# A nanobody against a putative pentatricopeptide protein

The binder covered a largely helical surface of its target, a putative pentatricopeptide protein from Pentapetalae. Nonpolar side chains lay among charged ones on this surface, with loops at its margin. Nothing was tested at the bench: the structures and all effects on binding were computed.

Target sequence: MCKEANFSGVETIFSEMSETGFIPDKYVYTSWIAGLCRQGNLVEAFRLKNKMVKEGISPDLFTYSSLIFGLASKGLMVEAQQVFDDMLKRGITPDRHVFGILIRGYYDEGNDVAILGLHDEMRKRGLVITGGKGDGEH

Starting nanobody: QVKLEESGGGLVQAGGSLRLSCAASGRTSSIRSMGWFRQTPGKERELVAAINLDTGGTHYADSVKGRFTISRDNAKSTVYLQMNSLKPEDTAVYYCAAYGKNLWYQYWGPGTQVTVSS

A model of the two together, with the target as the first chain:
Amino acid sequence: MCKEANFSGVETIFSEMSETGFIPDKYVYTSWIAGLCRQGNLVEAFRLKNKMVKEGISPDLFTYSSLIFGLASKGLMVEAQQVFDDMLKRGITPDRHVFGILIRGYYDEGNDVAILGLHDEMRKRGLVITGGKGDGEH
Amino acid sequence: QVKLEESGGGLVQAGGSLRLSCAASGRTSSIRSMGWFRQTPGKERELVAAINLDTGGTHYADSVKGRFTISRDNAKSTVYLQMNSLKPEDTAVYYCAAYGKNLWYQYWGPGTQVTVSS
Repeated sequence: MCKEANFSGVETIFSEMSETGFIPDKYVYTSWIAGLCRQGNLVEAFRLKNKMVKEGISPDLFTYSSLIFGLASKGLMVEAQQVFDDMLKRGITPDRHVFGILIRGYYDEGNDVAILGLHDEMRKRGLVITGGKGDGEH
Repeated sequence: QVKLEESGGGLVQAGGSLRLSCAASGRTSSIRSMGWFRQTPGKERELVAAINLDTGGTHYADSVKGRFTISRDNAKSTVYLQMNSLKPEDTAVYYCAAYGKNLWYQYWGPGTQVTVSS
């Protein structure tokens, strides 16, 4: 699945699947999007995400995490934050992994304000490991 | 392992100034960045200012730019928030916050009340 990085090769496979009555499921879309994000092919990754939504398949935490990782890996932190905000708006609960991706990206660009804000959000969600008296109680 | 303690809060008239201090104790070498948050009753905490302890880089919320200055004294493991031209809208509990070199560890002080009267 993820070996198909070429968009035209992907369209050929989908065409063959459609002719046999096979419809890609969430796992196929998620794996494919993850592979494209690892290769840095974000244009195609978002194109596939839009296709899965149009087909009535809701992106989940793994799909959002893959997109955020791809963006953060290219230093596109404004875009990564926008995708994260969309994930929250759709009611998808972030985990420590997604927060870690964002924090690493903001650390690499020297944005300590964003890191402190993310740590506060993690505290509100019970995801922070507190190291002293008073932590998390506020 | 790290304890944060704020001081310098109090009552001040609008247009006045206050200087908040946050002293860190314990394993302070584990701290990467420090900052200040504030909270009014019934609202979420908002970031006010932050400083990177290694580089000295600073950031400010738009609402306080030009009025507040964050600074550090690494020898004393202390950060300061100089608050000038105070407004009644600045009334809040101010919390010092820090994150350590382990990105998952976060530290908070107990907070100090700042009240700006008209």

Residues are numbered sequentially along each chain, without an antibody numbering scheme. Each variant was made from, and compared with, the best design so far, called the parent.

## CDR1 and CDR3 on the helical face

Introducing G35H into the binder lowered its predicted affinity. This CDR1 glycine had only grazed target L116, and the variant could not be placed reliably on the target. There may have been too little room for a histidine ring.

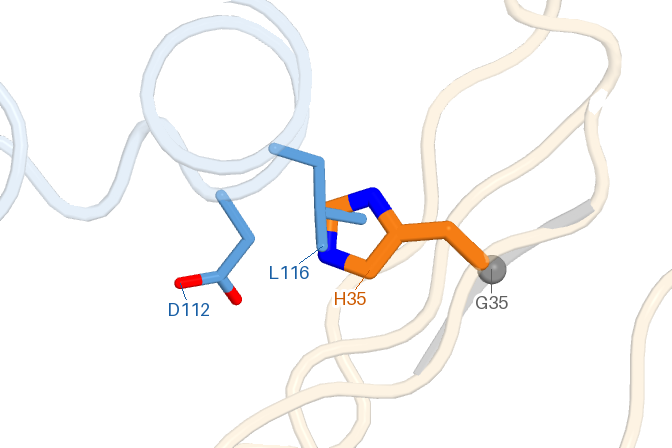
G35H overlaid on the parent's pose near target D112 and L116, with the old side chain gray, the new one orange and target residues blue. The close-ups each come from a single predicted structure, whose polar contacts are dashed; the description keeps to bonds found in a majority of the models.

The model suggested that Y105L, in CDR3, left affinity higher than before. The tyrosine had rested on target I129 and G131, whereas the leucine only brushed target H119. Binder R45, in the framework, gained a salt bridge to target D120, so the benefit may have come from a small resettling of the binder. This variant became the parent.

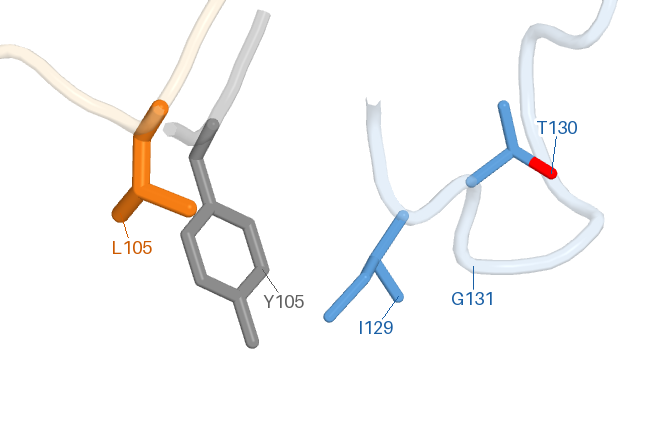
Y105L beside target I129, T130 and G131.

The variant combining R32N, N52S, L103S and Q106N was predicted to bind far more loosely than the parent. Binder R32 had formed a salt bridge with target D112, and binder N52 a hydrogen bond to it. In CDR3, L103 had lain against target I103 and Y107, and Q106 had bonded to the backbone of target H119. No dependable pose emerged, and the loss could not be assigned to any one mutation.

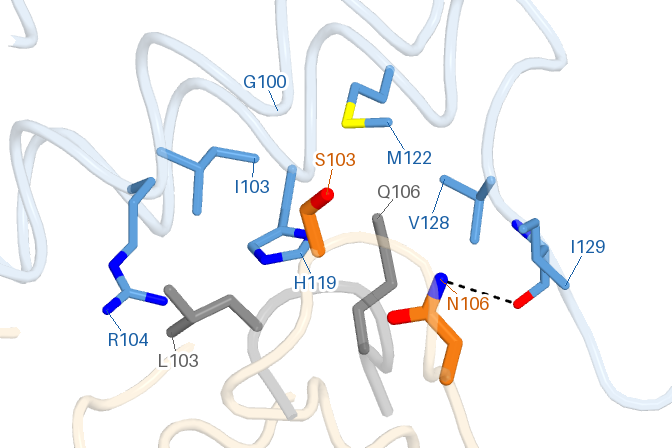
Q106N and L103S among target residues including I103, H119 and V128.

Against the target, the L103E variant performed far worse than the parent in the model, and its placement was uncertain. The leucine had packed against target I103 and Y107 while its backbone bonded to target H119. A carboxylate probably paid heavily for giving up water among these largely nonpolar neighbors.

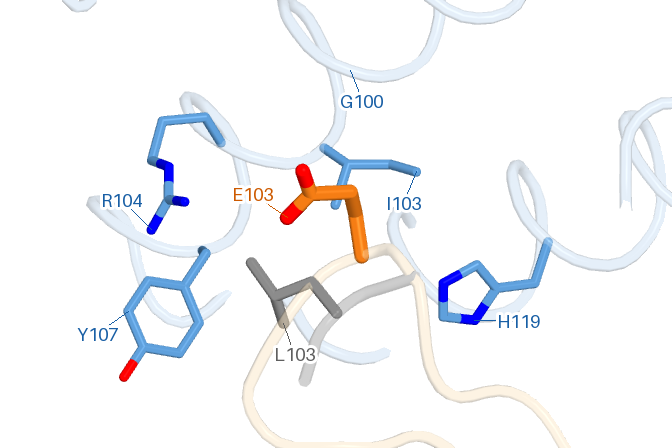
L103E overlaid on the parent's pose near target I103, R104, Y107 and H119.

Introducing Y99F, K101E, L105E and Q106N together into CDR3 raised the predicted affinity. F99 lacked the tyrosine's hydrogen bond to target D112 but still covered target D112, I115, L116 and H119. Position 101 made no lasting contact before or after, and E105 lightly touched target H119 and I129. N106 stayed against target H119, without the glutamine's backbone bond or its contact with target V128.

Elsewhere, binder S33 gained a hydrogen bond to target D112, perhaps making up for the missing hydroxyl, and binder R45 bonded to target K124 through a backbone interaction. No single mutation could be credited, and all four passed into the new parent.

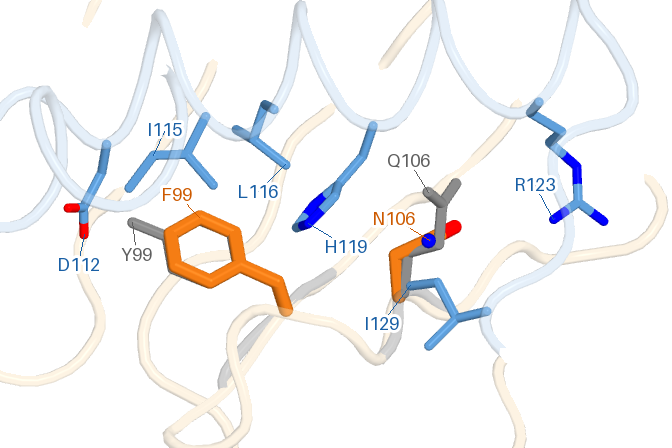
Y99F and Q106N near target D112, I115, L116, H119 and R123, with the old binder overlaid on the new pose.

The model suggested that R32L, S33R, G35A and N106E together left affinity far lower than before, and it found no convincing pose. The set removed the side chains through which binder R32 and S33 engaged target D112. It also added a methyl group near target L116 and a negative charge beside target H119. Losing the polar partners of the aspartate was a plausible cause, though an untested one.

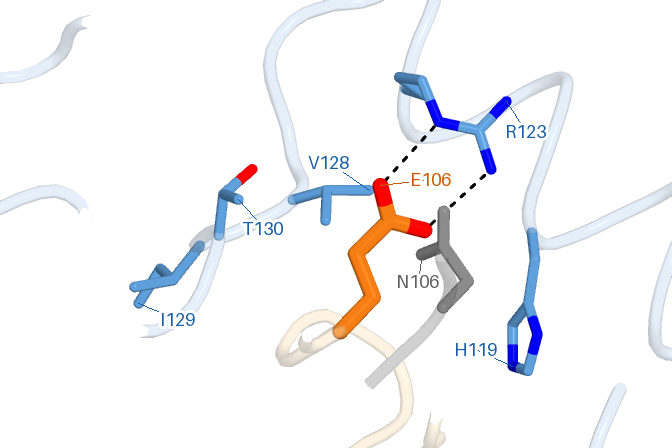
N106E near target H119, R123 and V128.

## CDR3 along the target helices

With L103W, the binder was predicted to be far looser than the parent, and its position was unresolved. Tryptophan kept the hydrophobic character of the leucine, but its broad, rigid indole may not have fitted against target I103 and Y107.

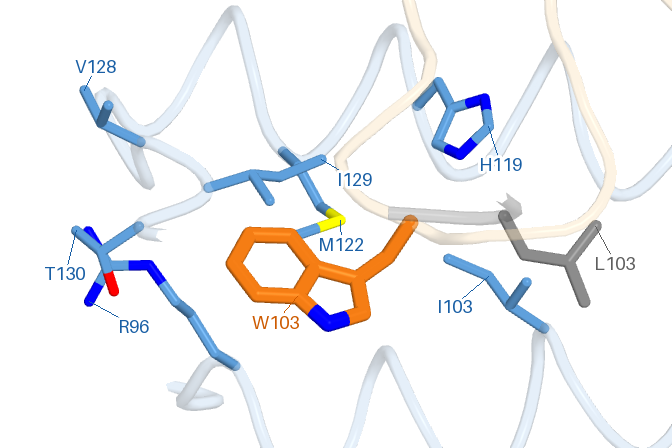
L103W overlaid on the parent's pose near target I103, H119 and M122.

The L103Y variant performed worse than the parent in the model. Tyrosine kept the leucine's contacts, including the backbone bond to target H119, and also reached target R104. However, the pose shifted. Binder E101 and N106 gained hydrogen bonds, while binder F99 lost its packing on target H119. The ring apparently fitted only by moving the binder, so the added contacts brought no net benefit.

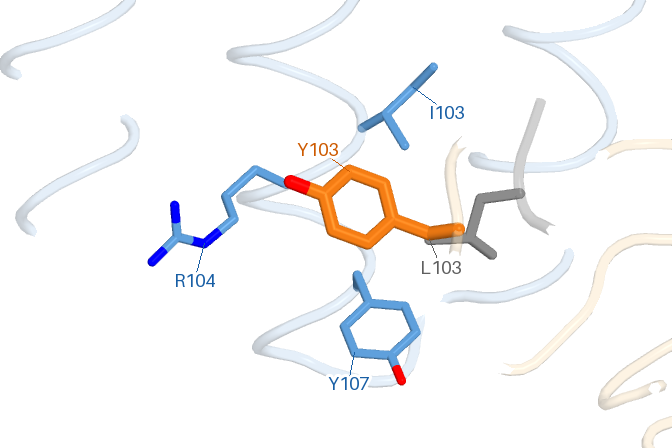
L103Y beside target I103, R104 and Y107.

Introducing W104M raised the binder's predicted affinity. The tryptophan had lain on target G100 and I129, whereas methionine settled against target R96, G100 and M122. A flexible, nonpolar chain may have followed this surface more closely than a rigid ring. The gain came despite lost hydrogen bonds from binder R32 to target Y107 and from binder R45 to target K124. M104 was carried forward.

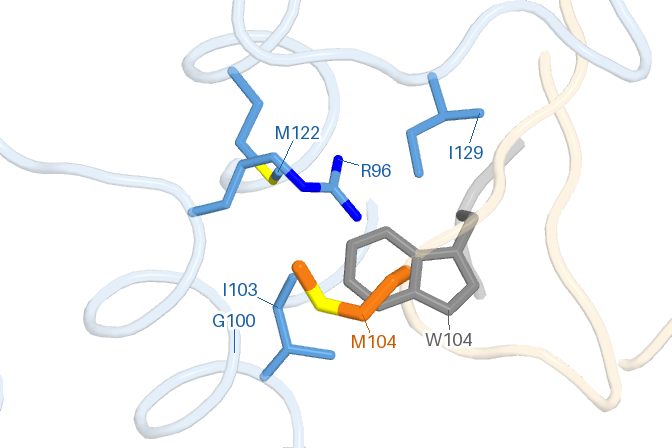
W104M among target R96, G100, I103, M122 and I129.

The model suggested that F99V left affinity lower than before. Valine still touched target D112, I115 and L116 but fell short of target H119. The hydrogen bond from binder N52 to target D112 also disappeared, as did one that binder N106 made to target R123 in the parent. The ring had probably steadied the surrounding interface by spanning this patch.

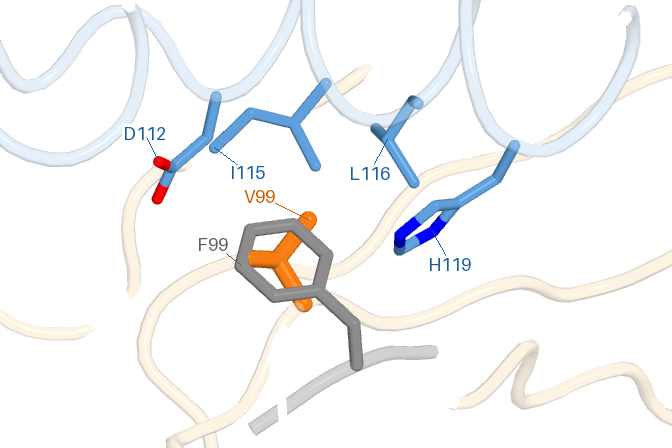
F99V facing target D112, I115, L116 and H119.

With F99L, predicted binding was far looser than the parent's, and no trustworthy pose was found. Hydrophobicity alone therefore seemed insufficient to replace the flat ring over target I115, L116 and H119. The contacts did not explain why leucine fared worse than the smaller valine.

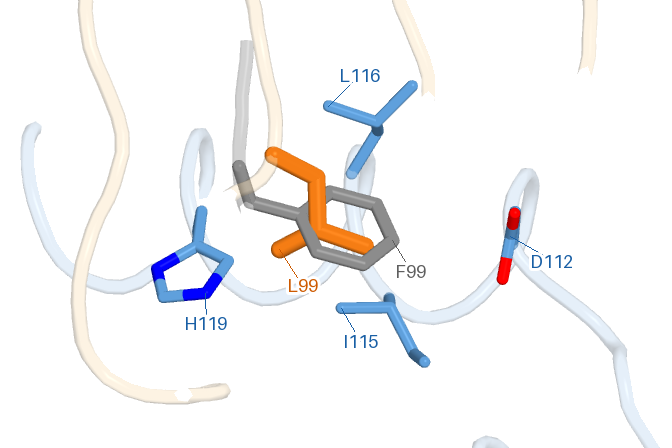
F99L near target D112, I115, L116 and H119.

## The end of CDR3 and the target loop

The variant with Y107R in the binder performed worse than the parent in the model. The tyrosine had rested on target G132, but arginine found no steady partner. The salt bridge from binder R45 to target D120 was also lost, along with the contacts of binder M104 with target M122 and binder N106 with target R123. A ring can lie flat on the exposed backbone of a glycine, which may have helped hold this edge in place.

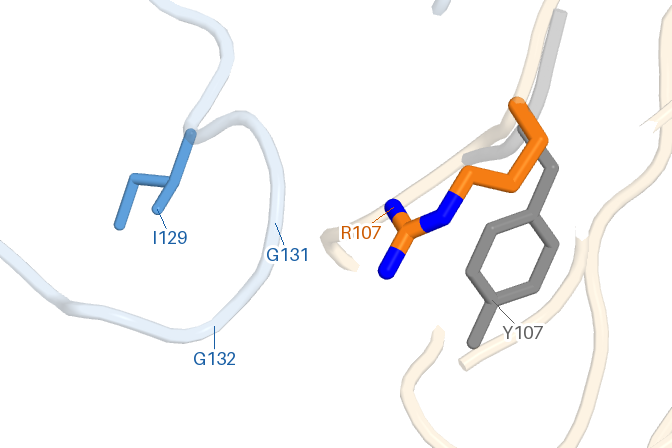
Binder mutation Y107R beside target I129, G131 and G132.

Introducing N106T lowered the predicted affinity. Threonine still packed on target H119 and formed a hydrogen bond with it, but gave up the asparagine's bond to target R123. The amide probably reached the arginine more easily than the short, branched threonine could.

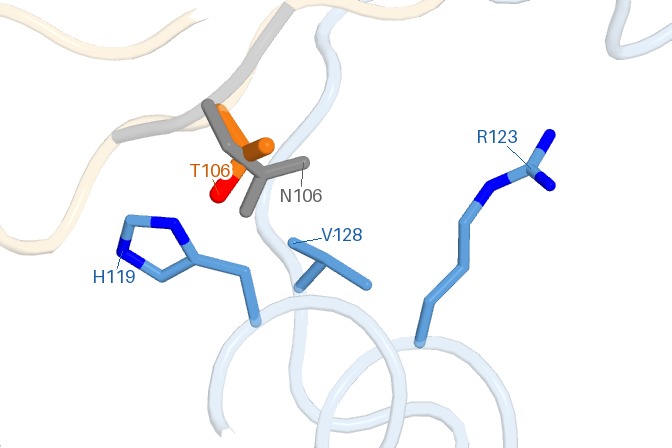
N106T near target H119, R123 and V128.

## The acidic site and the neighboring nonpolar patches

The model suggested that R32D, S33Y, A50D and Y107Q together left affinity far lower than before, with no reliable pose. Next to target D112, the set replaced a salt bridge partner with a like charge and a small hydrogen bond donor with a bulky ring. It also put a charge near target L116 and removed the ring from target G132. Any of these could have contributed.

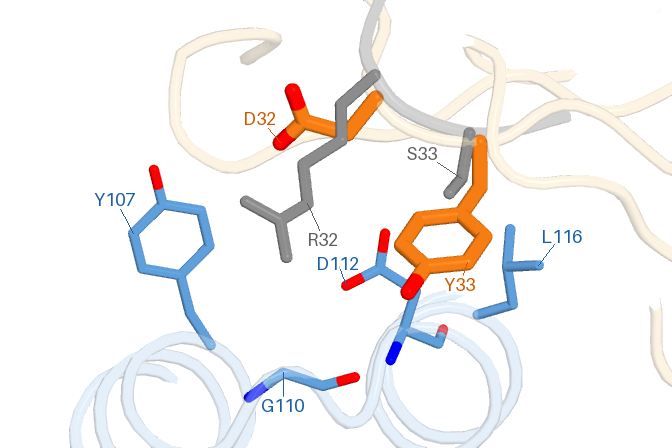
S33Y and R32D overlaid on the parent's pose near target Y107, G110, D112 and L116.

The variant carrying S33A, D54S, F99Y and M104W was predicted to bind more loosely than the parent. A33 could not hydrogen bond to target D112. Y99 did so, but no longer packed on target H119, and binder R32 lost its salt bridge to the aspartate. W104 touched the same residues as methionine had, and position 54 remained without a steady contact. The tyrosine hydroxyl did not appear to compensate for the losses, although the individual effects could not be separated.

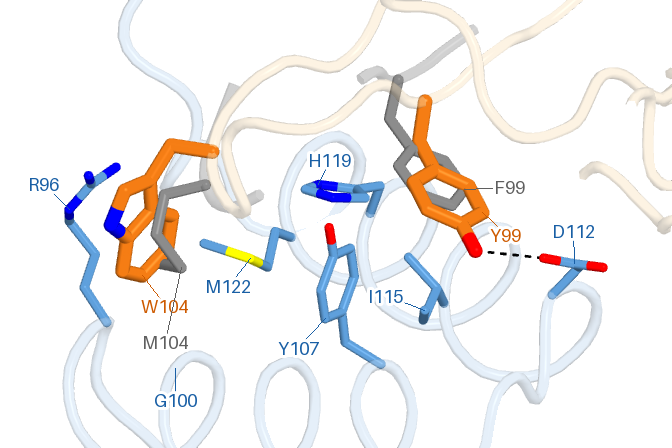
F99Y and M104W near target R96, G100, D112, I115, H119 and M122.

The M104Q variant performed far worse than the parent in the model. Glutamine only skimmed target R96, G100, H119 and I129 and no longer met target M122, while binder N106 lost its bond to target R123. Because glutamine resembles methionine in length and flexibility, the result pointed to a need for nonpolar character here.

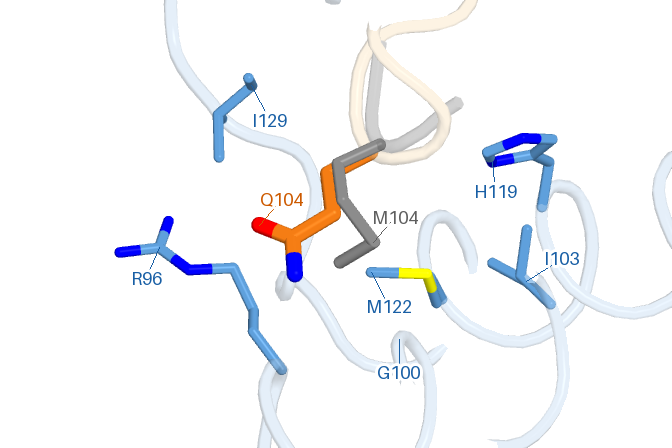
M104Q among target residues including R96, G100 and M122.

Introducing F99E sharply lowered the predicted affinity. Glutamate kept contact with target I115 and H119, but lost target L116 and brought its negative charge close to target D112. Binder S33 also lost its hydrogen bond to that aspartate. Repulsion and poorer nonpolar packing probably acted together.

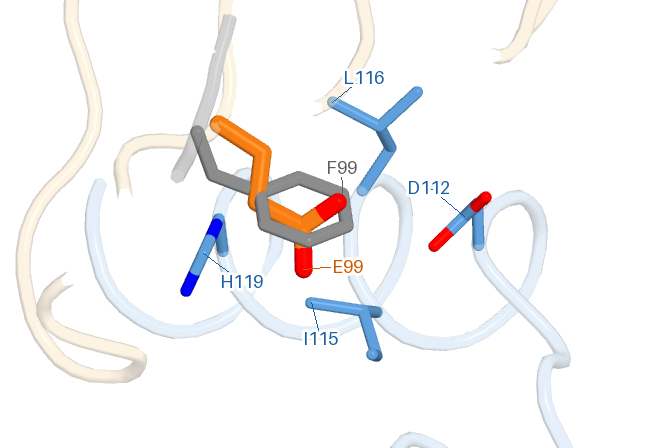
F99E facing target D112, I115, L116 and H119.

The model suggested that N52T, in CDR2, left affinity about where it was. The asparagine's hydrogen bond to target D112 gave way to a glancing contact. That bond may have mattered little while binder R32 and S33 were there to engage the aspartate. The parent was retained.

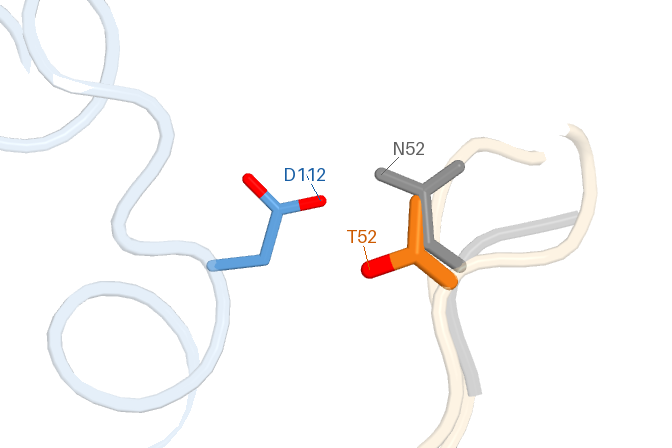
N52T beside target D112.

## The design and its target

The best design was the one produced by W104M. It differed from the start by Y99F, K101E, W104M, Y105E and Q106N, all in CDR3. It was predicted to bind far better than the starting nanobody, and its interface was modelled with confidence.

Final nanobody: QVKLEESGGGLVQAGGSLRLSCAASGRTSSIRSMGWFRQTPGKERELVAAINLDTGGTHYADSVKGRFTISRDNAKSTVYLQMNSLKPEDTAVYYCAAFGENLMENYWGPGTQVTVSS

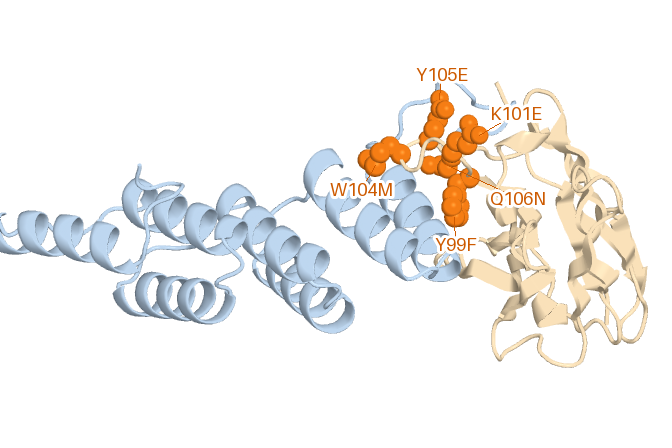
The final complex, with the target pale blue, the binder pale orange and the side chains that differ from the start shown as orange spheres.

The predictions favored a nonpolar center made of three binder residues. Position 99 did best with an aromatic ring over target I115, L116 and H119. Position 103 favored leucine against target I103 and Y107, and position 104 favored flexible methionine against target R96, G100 and M122.

Around this center, the favored design met target D112 with binder R32 and S33, though these were changed only in combinations. Binder N106 reached target R123, and binder Y107 covered target G132. Framework residues E44 and R45 formed salt bridges with target K124 and D120, respectively, but were never varied. Position 52 tolerated threonine, and position 105 did not need its ring.

The predictions argued against glutamate at binder positions 99 and 103, glutamine at 104, valine or leucine at 99, and rings at 35 or 103. Threonine at 106 and arginine at 107 were also disfavored. Overall, they favored closely fitting nonpolar side chains on the target helices, bordered by polar partners for the target's charged residues.